An aspartate on a helix of the target, a DUF3253 domain-containing protein from Hyphomicrobiales, took hydrogen bonds from the backbone of the starting binder, a 126-residue nanobody. All structures and binding effects described here came from computation, and none was measured.

Target sequence: MTSNQSHDPAALRAAILDLLAQKPEGKSISPTEAARSIAGPDEQQWSRLMKPLRAVAIEMAKAGELQILRKNKPANPSDFRGVYRLALPPNDANGSGAS

Starting nanobody: EVQLVESGGGLVQPGGSLRLSCAASGRPLSTLIMAWYRQAPGKGRELVAGIFLAGKTRYADSVKGRFTISRDNAKNTLYLQMNSLRPEDTAVYYCVALDTSRLPRNVFNEKNFEYWGQGTLVTVSS

This is the structural model for those sequences.
């Protein structure tokens, strides 16, 4: 029996950030990549993460921690549909959230 | 905001073992990407080992199979277990951390780490 704590928003956030941190500079990841990094290669296990992972990614994008990409362009995290990818924002142009 | 204090350095014979500790305060380790860097006399700093948020690890080729990075989130402490030590491992070892609210690309570049400990000296000599 395996522990199944993978729906924790903090754990999902960590998995997303770890994958992005490991990618070559500027490369995006798919939400499937992130789900597999947590749950392993078994589709029955990782597919359960797709919906909560989308919710976490939306919150991260709103907070400026990543960008949601549609067709390789930034999408509105509050209003997007279809296939998407995730990427770190540019280092210097992370938006207007500085204080 | 984040303070890092290394301990566990010392003098050890070649082939010996040593465990470094890095006590962190101010933020939970689970919110930080952390690493160990070292600086040998007269040389630049180099990455020894890093640990990602979910616990995946990365090692310099020169230490693979001999060193193990780990952490204990309950004690807010990062460790480096160093086995089969060699004279070329002699260096000041630094614990470092990066806040993940604004991850840079190429995260294990030393310029990106915001927080550095004071260092602990490891000397490997007969």
């Amino acid at each position: 029996m395996t522990s199944n704590q993978s729906h924790d928003p903090a754990a999902l956030r960590a998995a997303i950030l770890d994958l992005l941190a490991q990618k070559p500079e500027g490369k995006s990841i798919s939400p499937t990549e992130a789900a597999r990094s947590i749950a392993g290669p078994d589709e029955q296990q990782w597919s359960r993460l797709m919906k909560p992972l989308r919710a976490v990614a939306i919150e991260m994008a709103k907070a400026g921690e990543l960008q949601i990409l549609r067709k390789n362009k930034p999408a509105n995290p509050s209003d997007f549909r279809g296939v998407y990818r995730l990427a770190l924002p540019p280092n210097d142009a992370n938006g207007s959230g500085a204080s | 905001e984040v303070q890092l204090v290394e301990s566990g350095g010392g003098l050890v014979q070649p082939g010996g073992s040593l465990r470094l500790s890095c006590a962190a305060s101010g933020r939970p380790l689970s919110t930080l990407i952390m690493a160990w860097y070292r600086q040998a006399p007269g040389k630049g700093r180099e990455l020894v080992a890093g640990i990602f948020l979910a616990g995946k690890t990365r090692y310099a080729d020169s230490v693979k199979g001999r060193f193990t990075i780990s952490r204990d989130n309950a004690k807010n402490t990062l460790y480096l277990q160093m086995n089969s030590l060699r004279p070329e491992d002699t260096a000041v070892y630094y614990c470092v951390a990066l806040d993940t609210s604004r991850l840079p690309r190429n995260v294990f570049n030393e310029k990106n780490f915001e927080y550095w400990g004071q260092g602990t000296l490891v000397t490997v000599s007969s």

Numbering ran sequentially along each chain, with no antibody scheme. The aspartate was target Asp18, and its partners were Leu53 and Ala54 in the binder's CDR2. Nearby, binder Phe52 lay against the same helix and Lys56 hydrogen-bonded to target Gln22. CDR3 contributed Thr100, Leu103, Arg105 and Val107. Each round compared one swap in the binder with the baseline, the best design up to that point.

In round 1, A54N made the nanobody's predicted hold on the target much weaker. Ala54 had bonded to target Asp18 through its backbone, whereas the asparagine variant could not be placed reliably. A polar amide may have been a poor match for this part of the helix.

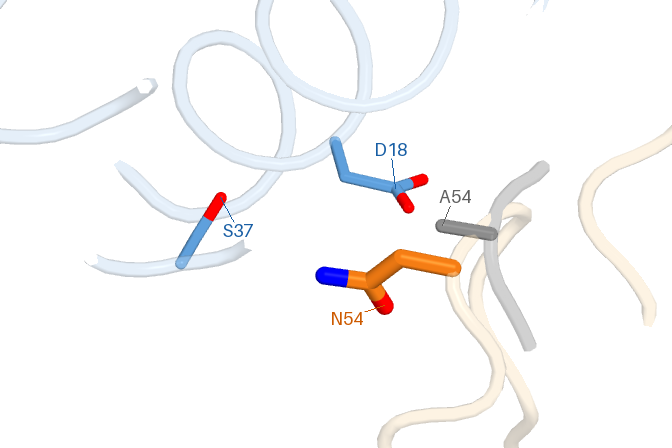
The A54N swap near target Asp18 and Ser37, with the old side chain in gray, the new one in orange and target residues in blue. Throughout, dashed lines are the polar contacts of just the one model drawn; a bond that most other predictions lack is treated as absent in the text.

For P104G in round 2, the computed change in binding was a large decrease. Pro104 in CDR3 had only grazed target Leu88 and Asn91, yet the glycine variant had no dependable pose. Proline restricts a backbone and glycine frees it, so the proline probably helped hold the loop in shape.

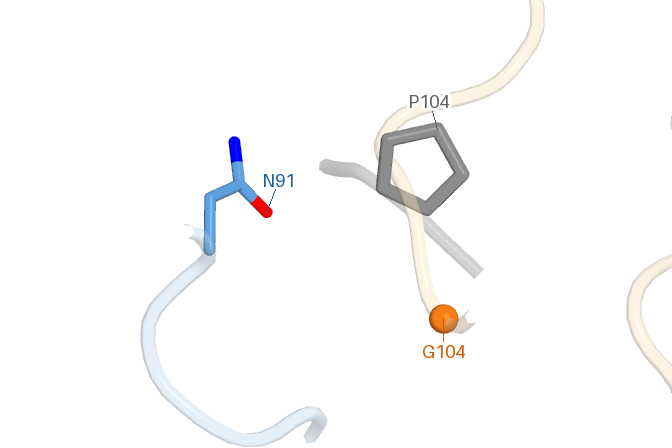
P104G laid onto the earlier design's pose, beside target Asn91.

The predicted affinity conferred by A54L in round 3 far exceeded that of the baseline. Leu54 kept the backbone hydrogen bond to target Asp18 and added packing against target Ala14 and Ala15. Binder Leu53 also gained packing on Asp18, as did binder Leu103 on target Ala21. The two alanines apparently offered a nonpolar patch that leucine could cover and the similarly sized but polar asparagine could not use. A54L was carried forward.

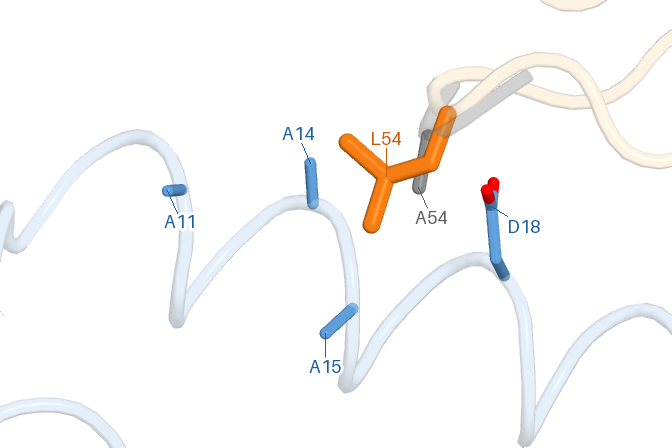
A54L with target Ala11, Ala14, Ala15 and Asp18.

In round 4, the L53H variant was modelled to bind far less tightly than the new baseline. Leu53 had rested against target Ala14, Leu17 and Asp18, and with histidine no credible complex emerged. A flat, polar ring likely suited this largely nonpolar spot poorly.

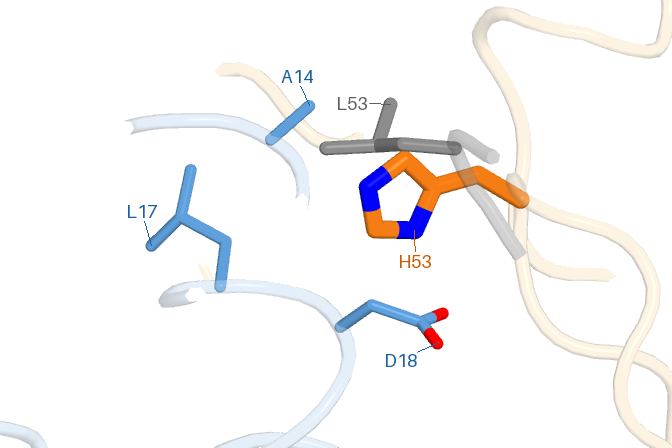
L53H with target Ala14, Leu17 and Asp18.

For the L103F variant in round 5, expected affinity fell sharply. Phenylalanine at this CDR3 position touched the same target residues as leucine had: Leu17, Ala21 and Leu88. Binder Thr100 gained packing on target Leu17, while binder Arg105 lost its packing on target Asn91. The larger ring may have nudged the loop out of place, though these modest changes did not explain so large a drop.

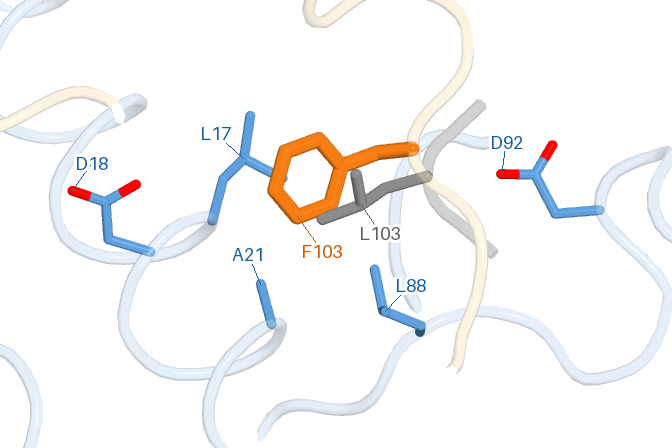
L103F among target Leu17, Asp18, Ala21, Leu88 and Asp92.

Put simply, L103T in round 6 made the binder stick much less tightly in the prediction. Threonine kept no steady target contact, and the pose shifted. Binder Thr100 lost its backbone hydrogen bond to target Arg13, and binder Arg105 lost both its packing on target Gly26 and its bond to the backbone of target Leu88. Together with round 5, this suggested a hydrophobic site sized for leucine, which short, polar threonine could not fill.

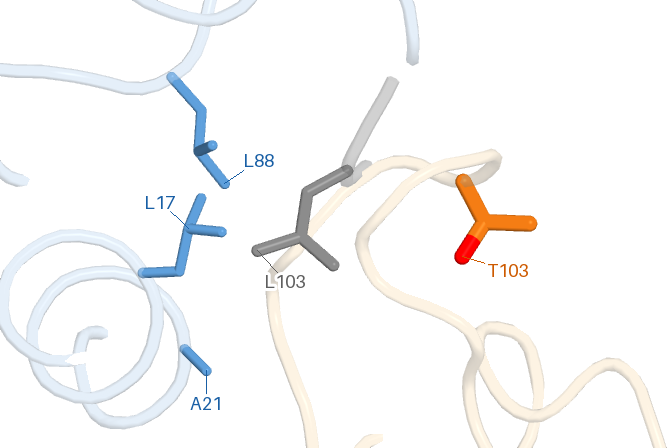
L103T with target Leu17, Ala21 and Leu88.

For V107L in round 7, the predicted change in binding was a decrease. Both side chains met target Ala21 from CDR3, but binder Leu103 lost its own contact with that alanine, and binder Arg105 no longer packed against target Asn91. The longer side chain may have crowded its neighbors.

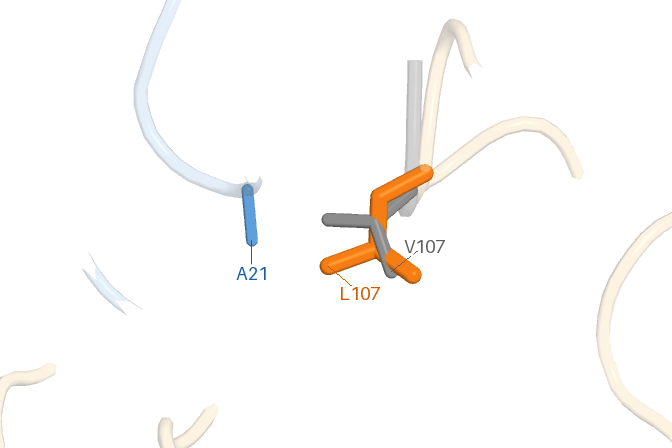
V107L beside target Ala21.

The computed affinity conferred by R105H in round 8 roughly equalled that of the baseline. Arg105 had stretched across the target's loops, touching Glu25, Gly26, Leu88, Pro90 and Asn91, with hydrogen bonds to Asn91 and the backbone of Leu88 and Pro89. Histidine retained only the packing on Glu25 and Leu88. Arginine's wider network therefore seemed to bring little net benefit, although the baseline kept it.

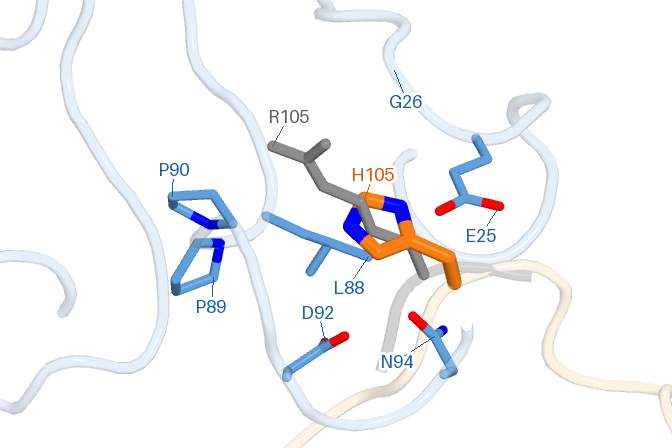
R105H with target residues including Glu25, Gly26, Leu88, Pro89 and Pro90.

In round 9, the R105Q variant was predicted to bind about as tightly as the baseline. Glutamine lay against target Glu25, Leu88 and Asn91, kept arginine's hydrogen-bond partners and added the backbone of target Gly26. A positive charge appeared unnecessary here, even next to a glutamate. The swap was not adopted.

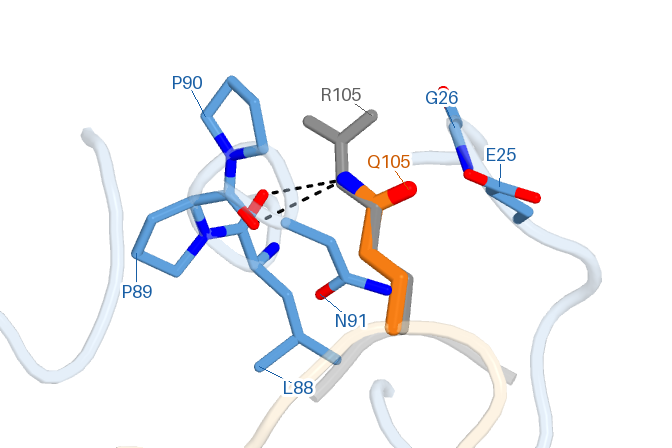
R105Q with target Glu25, Gly26, Leu88, Pro89, Pro90 and Asn91.

With V107Y in round 10, modelled affinity dropped steeply. Valine had sat against target Ala21, and the tyrosine variant found no convincing placement. Since leucine had cost something and tyrosine much more, room at this position was probably limited.

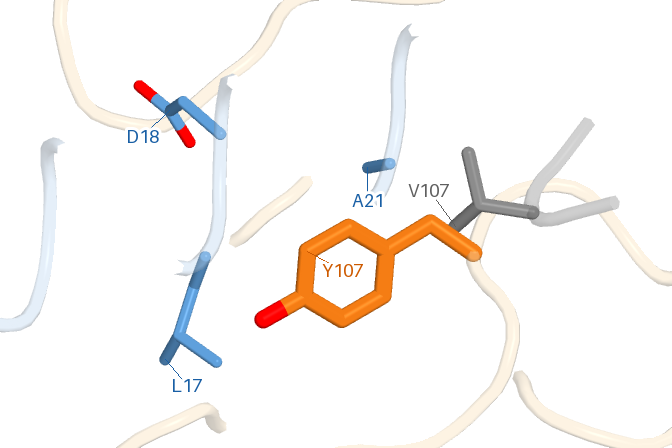
V107Y near target Leu17, Asp18 and Ala21.

In round 11, L53Y greatly loosened the binder's predicted grip. Leucine's packing on target Ala14, Leu17 and Asp18 gave way to a complex too uncertain to read. As with histidine, a ring may not have fitted where the binder's backbone came close enough to bond with Asp18.

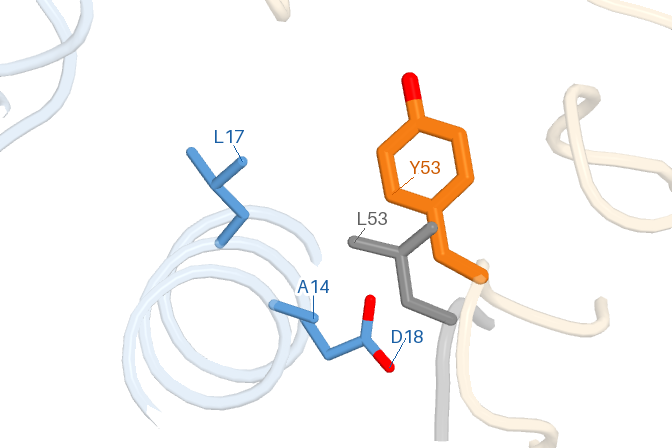
L53Y with target Ala14, Leu17 and Asp18.

For L53V in round 12, the computed effect on binding was a large loss, again with no trustworthy pose. Valine is nonpolar like leucine, but it is shorter and branches next to the backbone, so it may have failed to reach target Ala14 and Leu17. The histidine, tyrosine and valine results together pointed to a need for leucine's particular shape.

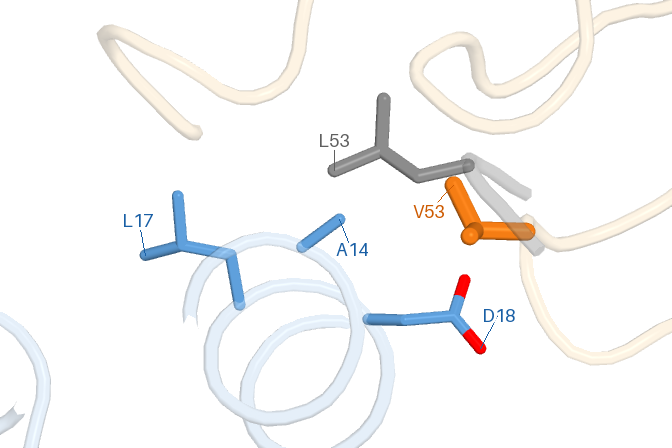
L53V with target Ala14, Leu17 and Asp18.

The predicted affinity conferred by F113I in round 13 exceeded that of the baseline. Neither phenylalanine nor isoleucine at this CDR3 position touched the target steadily, so contacts did not explain the gain. An indirect effect on how the loop sat against the nanobody was one possibility. F113I joined A54L in the baseline.

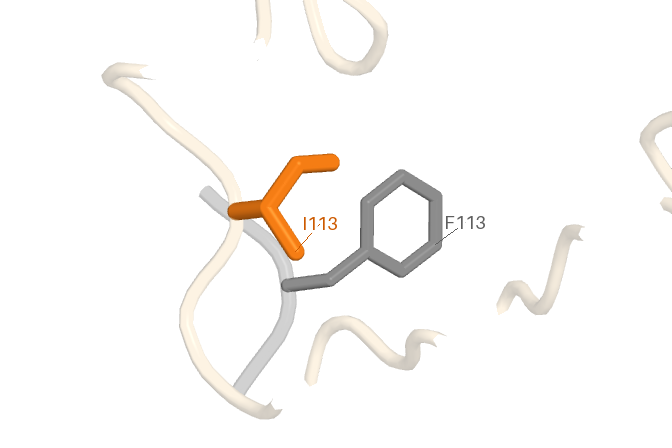
F113I, with no target residue close enough to be drawn.

In round 14, the L29I variant was expected to bind about as well as this updated baseline. The CDR1 residue had no lasting target contact before or after, consistent with little effect from exchanging two similar nonpolar side chains. Leu29 stayed.

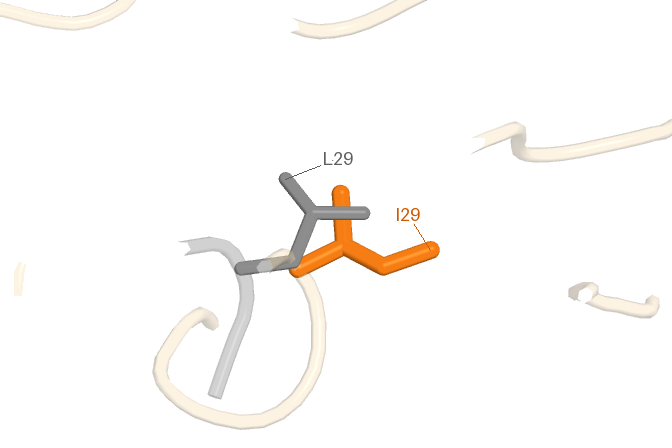
L29I, with no target residue near enough to appear.

For the F52K variant in round 15, predicted affinity fell far below the baseline. Phe52 in CDR2 had covered target Asp18, Ala21 and Gln22, and lysine left the binder without a reliable pose. Any attraction to the aspartate apparently could not replace the ring's broad packing surface.

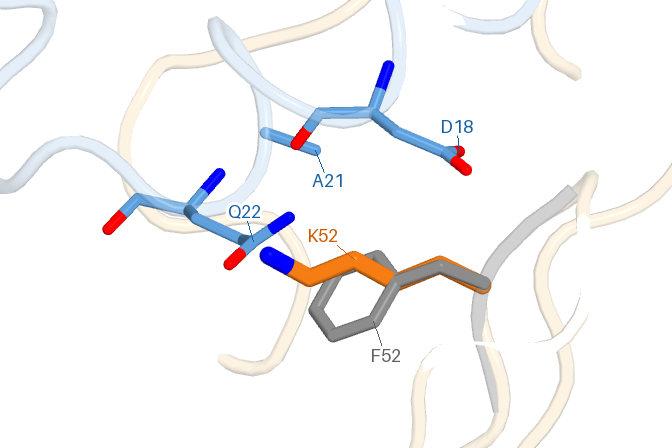
F52K laid onto the earlier design's pose, with target Asp18, Ala21 and Gln22.

In round 16, F52R made the binder adhere far more weakly in the model. No well-defined arrangement replaced phenylalanine's contacts with the target helix. Arginine and lysine are both flexible, charged and costly to shield from water, which could account for their shared result.

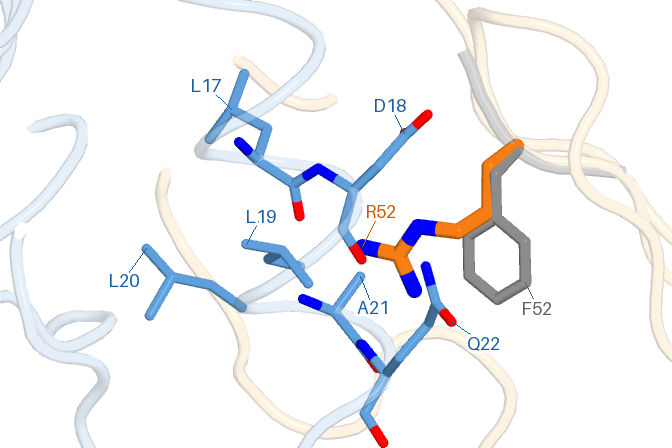
F52R laid onto the earlier design's pose, with target Leu17 through Gln22.

For N106G in round 17, the predicted change in binding was essentially none. Asn106 in CDR3 had hydrogen-bonded to the backbone of target Glu25, which glycine only brushed, and binder Thr100 also lost a hydrogen bond to target Arg13. These bonds may have been worth little more than bonds to water. Asn106 was retained.

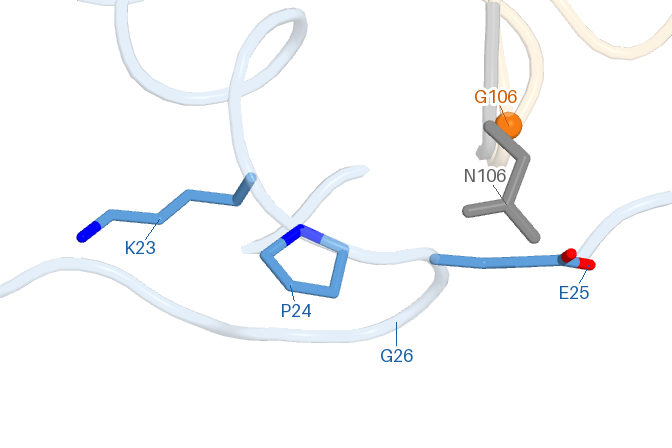
N106G beside target Lys23, Pro24, Glu25 and Gly26.

The computed affinity conferred by E114D in round 18 was about level with the baseline. This CDR3 swap shortened the side chain and kept its charge, and neither version engaged the target consistently. Glu114 remained.

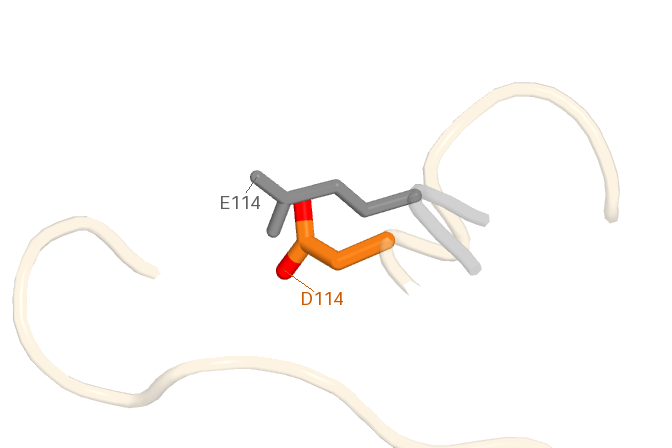
E114D, with no target residue close enough to be shown.

The best design overall carried A54L and F113I. Its predicted binding ranked far above that of the starting nanobody, and its interface was modelled with confidence.

Final nanobody: EVQLVESGGGLVQPGGSLRLSCAASGRPLSTLIMAWYRQAPGKGRELVAGIFLLGKTRYADSVKGRFTISRDNAKNTLYLQMNSLRPEDTAVYYCVALDTSRLPRNVFNEKNIEYWGQGTLVTVSS

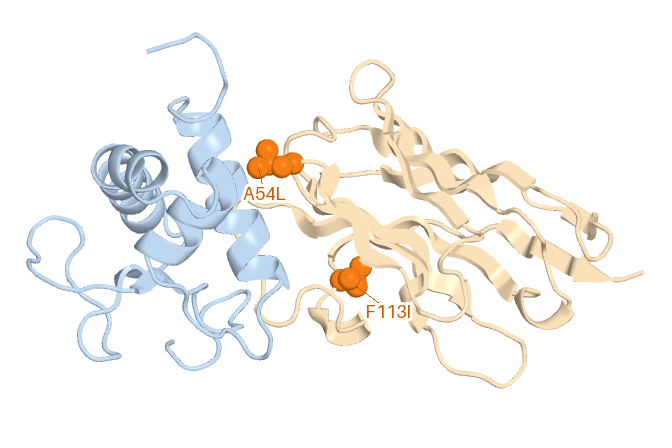
The whole final complex, with the target in pale blue, the binder in pale orange and the A54L and F113I side chains as orange spheres.

Against this target, the predictions favored closely fitted nonpolar side chains along the helix face from Ala14 to Gln22, with the binder's CDR2 backbone hydrogen-bonded to target Asp18. On the binder, that meant phenylalanine at 52, leucine at 53, and leucine at 54 to cover target Ala14 and Ala15. In CDR3, they favored a leucine at 103 bridging target Leu17 and Leu88, a proline at 104 and a compact valine at 107 against target Ala21. Isoleucine was preferred to phenylalanine at 113, despite making no steady contact.

Binder positions 105 and 106, which faced the target's loops, tolerated the swaps tried, as did 29 and 114. Binder Lys56 and Thr100 supplied hydrogen bonds but were never varied, so their worth remained untested. The changes to avoid, by these predictions, were a positive charge at 52, rings or shorter side chains at 53 and 103, a polar amide at 54, glycine at 104 and extra bulk at 107.